Designing a minibinder against a Tll0287-like domain

A tryptophan, the only one in the target sequence, sits on a helix beside a tyrosine-rich strand at the site addressed here. The target is a Tll0287-like domain-containing protein from Ectothiorhodospiraceae, possibly just one domain of it. All structures and binding outcomes here are predictions, with no measurements behind them.

Target sequence: MKRFALISLLALAAAPVAAQDHVTRVDASRAAIQQFAQTLQGELQAAMQAGGPVQAIEVCHTRAPEIAQQVSGQRGVDLSRTSLKIRNPGNAPDAWEREVLERFDARRAAGENPMHIEEFTYYVRGDEQEFRFMKAIPVGEVCLACHGTAVQAPVIDALNRLYPADAARGYEQGQLRGAFVVRQPM

Starting 70-residue minibinder: MFTREEIEEALRNGYVGTYVVEDEDGKYTYLVLLVIYKENGKERELAERMDREEFEEFYDLLMEVRFRLQ

Structure prediction before any mutation:
Amino acid sequence: MKRFALISLLALAAAPVAAQDHVTRVDASRAAIQQFAQTLQGELQAAMQAGGPVQAIEVCHTRAPEIAQQVSGQRGVDLSRTSLKIRNPGNAPDAWEREVLERFDARRAAGENPMHIEEFTYYVRGDEQEFRFMKAIPVGEVCLACHGTAVQAPVIDALNRLYPADAARGYEQGQLRGAFVVRQPM
Amino acid sequence: MFTREEIEEALRNGYVGTYVVEDEDGKYTYLVLLVIYKENGKERELAERMDREEFEEFYDLLMEVRFRLQ
Repeated sequence: MKRFALISLLALAAAPVAAQDHVTRVDASRAAIQQFAQTLQGELQAAMQAGGPVQAIEVCHTRAPEIAQQVSGQRGVDLSRTSLKIRNPGNAPDAWEREVLERFDARRAAGENPMHIEEFTYYVRGDEQEFRFMKAIPVGEVCLACHGTAVQAPVIDALNRLYPADAARGYEQGQLRGAFVVRQPM
Repeated sequence: MFTREEIEEALRNGYVGTYVVEDEDGKYTYLVLLVIYKENGKERELAERMDREEFEEFYDLLMEVRFRLQ
């Protein structure tokens, strides 16, 4: 009786439709990110072996957007990436993404393991509702050739050609390069 | 408004959920939900509505408690 009455009162709140909903959506978001990351990492490693950082940049320029679209379509989500230091202009953060990125940087600076930094929320605007998930992207060893503090001249030339407004340099290993963003309509 | 003890219990035996509500002027209001699972299969639910400043204070406390638990 007491639990039934409490459930009825809370059912009028803007709470999730069901308790299982966020678990399912977080799992779907993580799976999409994992598939993207594994696919791109494999292609980047092959490119690094074949032609070094210059070839890796060319693979990222062409393949990363294609992989994101493929994963999004296969898994029924909207997967993208965003960063405070923009290399691809299409990755510029909106207001909410900027807030989350700043929180992620603060968590990393406070000592949290960058591999575990993630956040979800339910966004509401009028009648629109959307599940949102973000996961930090730590800088790995491969990324330093293109994002680090000592980027070599052929890499700089390729970056200037493919990304003329590039700001995504000066990272050290373990810092955050940006974040994955997964959006799911509700 | 949440106590450290309430946040800790939700992190140990439940979850923390947030809603971001955007009004017509583009301003955010936050609804924060702590759900605590009980041994009898029941849940204790606590909810707080927050403005931006209150949410930032809550978020700092949440991270402090989360870091201590790890």

The binder's first strand pairs with the target's strand, joining the backbones of binder Thr18, Val20 and Glu22 to target Tyr122 and Val124. Its second strand and second helix meet the target helix bearing Trp96, Glu99 and Arg107. Each candidate applies swaps to the running best, initially this design.

1. Y19D and K42G versus the running best: a large predicted binding advantage to the running best. Binder Tyr19, on the first strand, rests against target Ala15 and Tyr122. Asp19 instead meets target Tyr123 and forms salt bridges with Arg125 and Arg132 in a different pose, apparently a poor substitute for the original fit. Binder position 42 makes no lasting contact either way, though glycine could loosen the third strand.

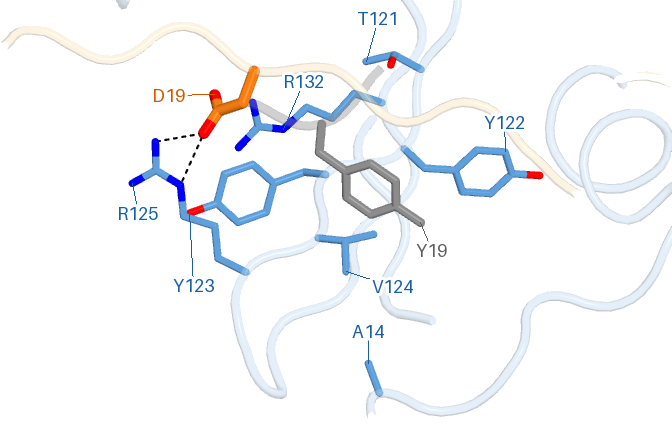
Y19D near target Tyr122, Arg125 and Arg132, with the old side chain gray, the new one orange and target residues blue. In every panel, a dashed line is a polar contact in that particular model; the text follows the consensus of the predictions, so the two can differ.

2. Under E22Y and Y59E, the interface is predicted to become much weaker. Binder Glu22 hydrogen-bonds to target Tyr123 and lies against Arg125, while binder Tyr59, on the second helix, hydrogen-bonds to target Arg107 and Glu119. The candidate has no reliable pose, plausibly because two separate anchors change at once.

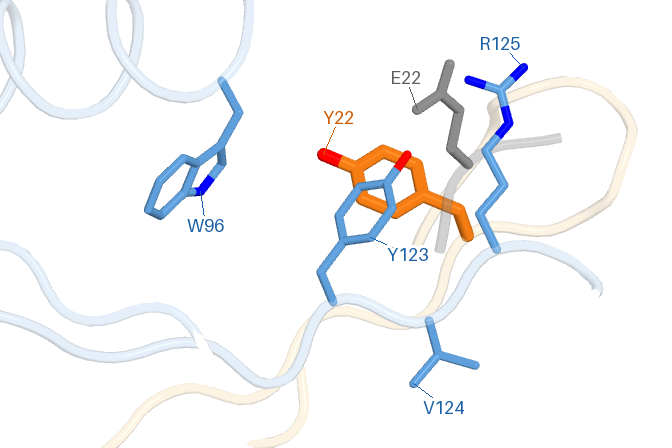
E22Y beside target Trp96, Tyr123, Val124 and Arg125.

3. With V20I and Y28N, predicted binding deteriorates relative to the running best. Binder Ile20 keeps valine's backbone pairing, its packing moving from target Thr121 to Tyr123. On the binder's second strand, Asn28 gives up tyrosine's contacts with target Trp96 and Glu99, and binder Tyr30 loses its hydrogen bond to that glutamate. The missing ring seems the likelier cost, despite a new salt bridge between binder Glu54 and target Lys2.

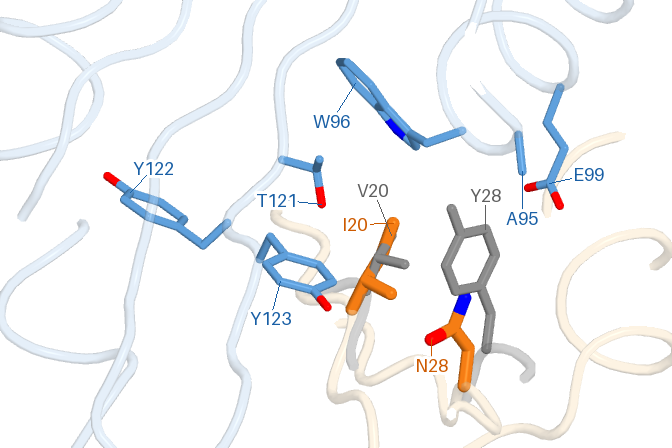
V20I and Y28N near target Trp96, Glu99, Thr121 and Tyr123.

4. L31Y and L33N against the running best: the running best leads by far in predicted binding. Neither second-strand leucine holds a steady contact with the target, yet the candidate cannot be placed with confidence. Contacts do not explain this; the leucines may support the binder's own fold.

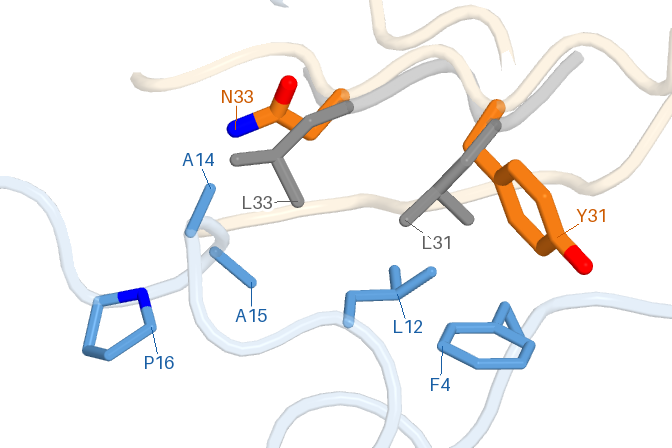
L31Y and L33N with target Phe4, Leu12, Ala14, Ala15 and Pro16.

5. Under M63R and F67K, the modelled interface becomes weaker. On the binder's second helix, Arg63 lies against target Arg107 as methionine does, but brings a like charge. Binder Lys67 only grazes target Ala110, whereas phenylalanine covers target Gly111. Charge repulsion and reduced nonpolar contact may both contribute, although binder Glu54 gains a salt bridge to target Lys2.

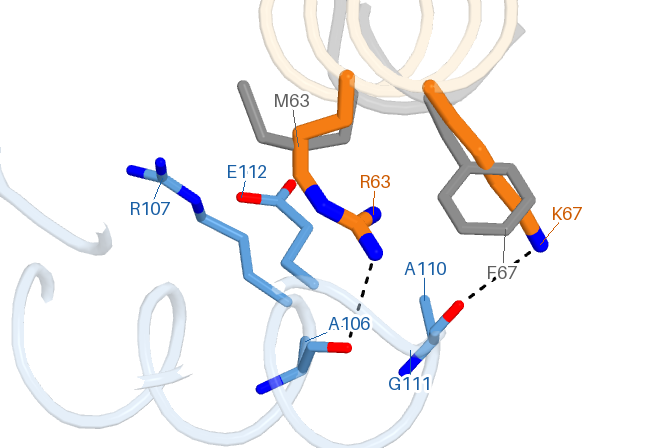
M63R and F67K beside target Arg107, Ala110 and Gly111.

6. With K42E and F55Q, predicted binding persists about unchanged, and the running best stays. Binder position 42 goes from no regular contact to brushing target Arg3, while binder position 55 loses a faint touch on target Arg103. The pose shifts: binder Met63 and Phe67 gain packing around target Ala110, perhaps offsetting the contacts that binder Tyr28 and Tyr59 lose with target Glu99 and Arg107, respectively.

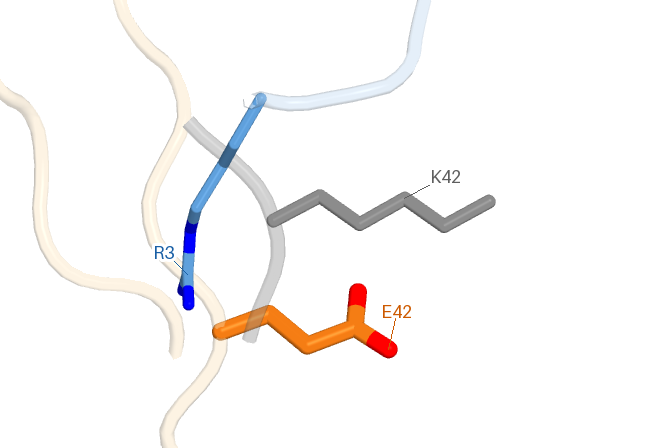
K42E with target Arg3.

7. Y15A and E43P versus the running best: a wide predicted advantage to the running best. Binder Tyr15, on the first strand, leans on target His22, a contact alanine is probably too short to keep. Binder Glu43 has no stable target partner, but proline removes a backbone hydrogen-bond donor and may distort the third strand. No dependable pose emerges, and either swap could be responsible.

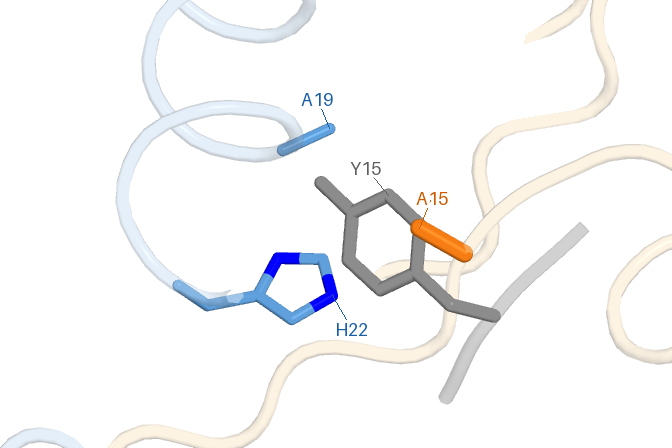
Y15A near target Ala19 and His22.

8. Under R52Y and M63A, the interface is expected to be neither clearly stronger nor weaker, so neither swap is kept. Binder Tyr52 loses arginine's salt bridge and merely skims target Glu99. Binder Ala63 scarcely reaches target Arg107, on which methionine rests. Binder Phe67 gains target Glu112 as binder Val20 leaves target Thr121. The two original helix contacts appear replaceable, at least together.

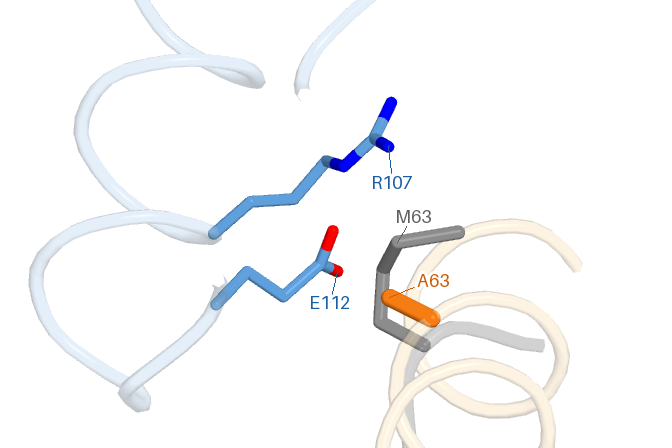
M63A near target Arg107 and Glu112.

9. With V20H and K42A, computed binding deteriorates sharply. Binder His20 retains the backbone pairing but meets target Trp96 in place of Thr121, and binder Tyr28 loses its packing on target Glu99. Binder Glu22 gains a salt bridge to target Arg125, and binder position 42 remains without a steady partner. A polar ring may fit poorly in valine's place, though these modest changes hardly explain so large a drop.

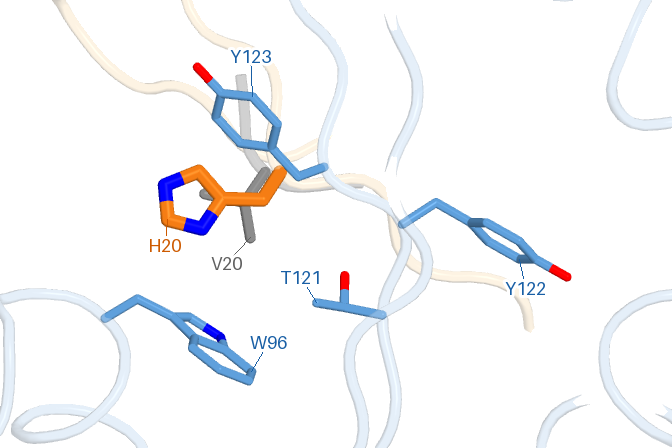
V20H among target Trp96, Thr121, Tyr122 and Tyr123.

10. Y15W and L31R versus the running best: the predicted advantage goes to the candidate, which becomes the running best. Binder Trp15 keeps tyrosine's contact with target His22 and offers a broader ring. Binder Arg31 reaches target Leu10, where leucine has no lasting partner, while binder Val20 loses its packing on target Thr121. More buried surface may be the reason, but neither swap can be credited alone.

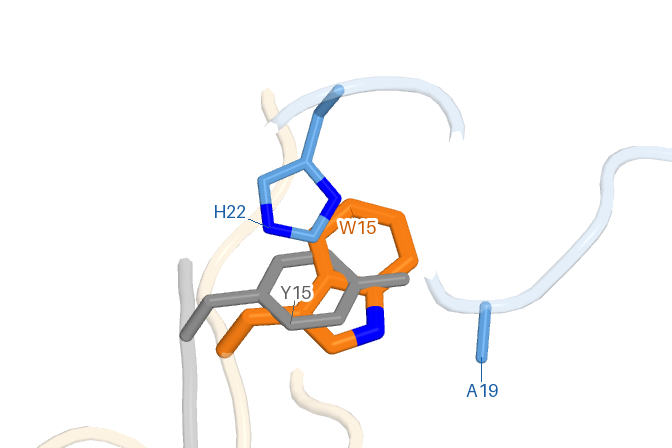
Y15W near target Ala19 and His22.

11. Under W15H and E22K, the predicted interface becomes far weaker. Histidine shrinks the binder ring that meets target His22. Lysine replaces the binder glutamate that hydrogen-bonds to target Tyr123, and would put a positive charge beside target Arg125. With no trustworthy pose for the candidate, both explanations remain inferences.

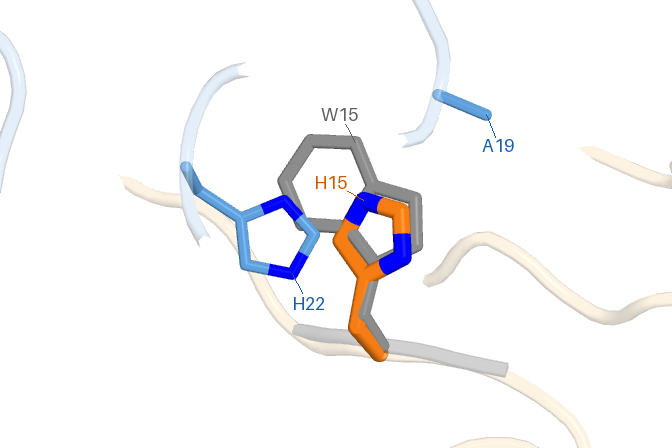
W15H, with the candidate laid onto the earlier design's pose, near target Ala19 and His22.

12. With W15R and R31P, predicted binding falls well below that of the running best. Binder Arg15 still meets target His22, but binder Pro31 loses arginine's contact with target Leu10. The pose shifts, and binder Thr18 loses its backbone hydrogen bond to target Thr121, even as binder Val20 gains packing on target Thr121 and Tyr123. Proline may distort the binder's sheet, though losing the tryptophan could also matter.

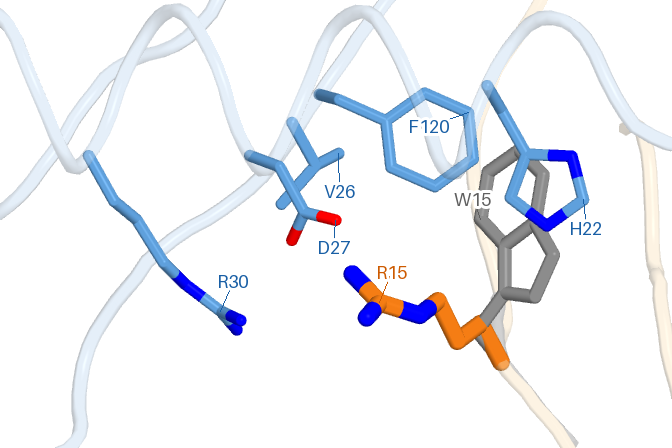
W15R, with the old binder laid onto the new pose, near target His22, Val26, Asp27, Arg30 and Phe120.

13. E48D and R66K against the running best: predicted binding favors the candidate, and both swaps are carried forward. Binder position 48, on the third strand, has no steady contact before or after. Binder Lys66, on the second helix, loses arginine's salt bridge to target Glu112 and remains near the like charge of target Arg107. These local changes do not explain the gain, which may come from binder Val20 and Tyr28 newly settling against target Tyr123.

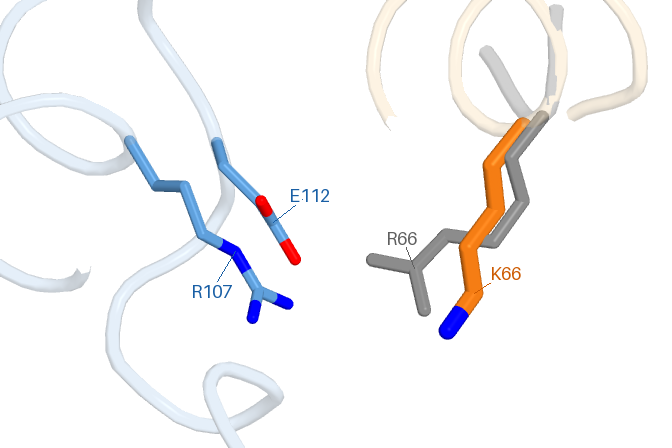
R66K near target Arg107 and Glu112.

14. Under Y28K and Y59E, the modelled interface becomes much weaker. Binder Tyr28 nestles among target Ala95, Trp96, Glu99 and Tyr123, whereas Lys28 holds none of them. Binder Tyr59 spans target Arg103, Arg107 and Glu119; in a different pose, Glu59 hydrogen-bonds to target His22 and Tyr122, close to the like charge of target Asp21. Removing both rings probably costs the binder its grip on the target helix.

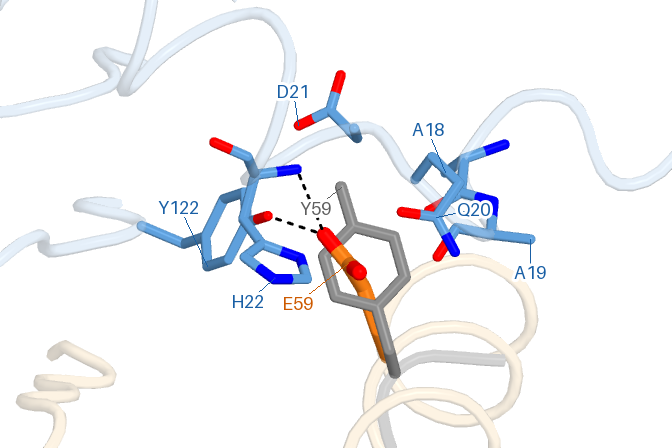
Y59E, with the old binder laid onto the new pose, near target Asp21, His22 and Tyr122.

15. With T18D and M63R, predicted binding deteriorates greatly. Binder Thr18 hydrogen-bonds with target Phe120, Thr121 and Tyr122, and binder Met63 rests on target Arg107. The candidate finds no convincing pose. Aspartate favors strands less than threonine does and may upset the pairing, while arginine could be repelled by target Arg107.

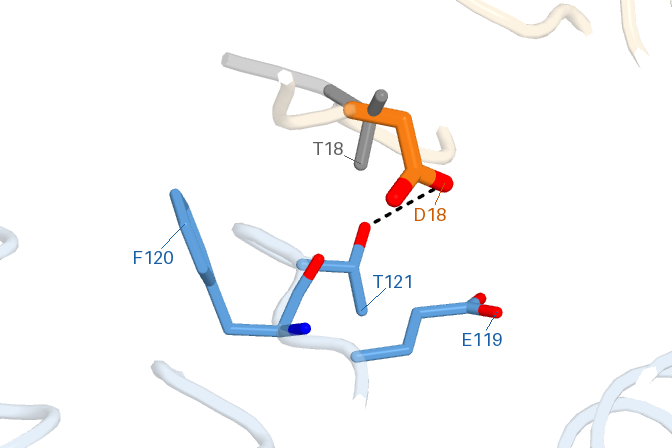
T18D beside target Glu119, Phe120 and Thr121.

The overall best is candidate 13, carrying Y15W, L31R, E48D and R66K. Its interface is modelled with confidence, and it is predicted to bind far better than the start.

Final sequence: MFTREEIEEALRNGWVGTYVVEDEDGKYTYRVLLVIYKENGKERELADRMDREEFEEFYDLLMEVKFRLQ

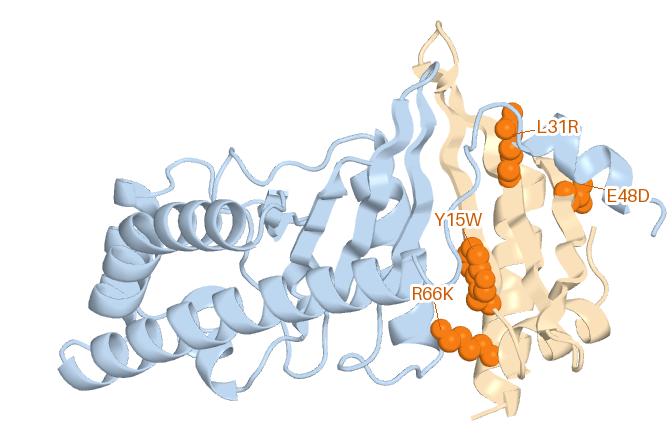
The final complex, with the target pale blue, the binder pale orange and side chains that differ from the start as orange spheres.

The predictions favor a binder that pairs with the target's strand and lays aromatic rings on the neighboring helix. Because swaps come in pairs, preferences at single positions are inferred. Along the binder's first strand, they point to a large aromatic at 15 for target His22 and Phe120, a hydrogen-bonding threonine at 18, tyrosine at 19 for target Tyr122, a compact nonpolar residue at 20, and glutamate at 22 for target Tyr123 and Arg125.

Binder Tyr28 and Tyr59 appear to anchor the helical side, combining packing with hydrogen bonds around target Trp96 and Arg107, while binder Tyr30 and Arg52 engage target Glu99. Binder positions 52 and 63 tolerate some change, and the contact of binder Arg31 with target Leu10 is not among those of the final model. The predictions disfavor proline in the binder's strands, charged or small replacements for its interface aromatics, arginine at binder position 63, and replacing both second-strand leucines, at 31 and 33, with more polar residues.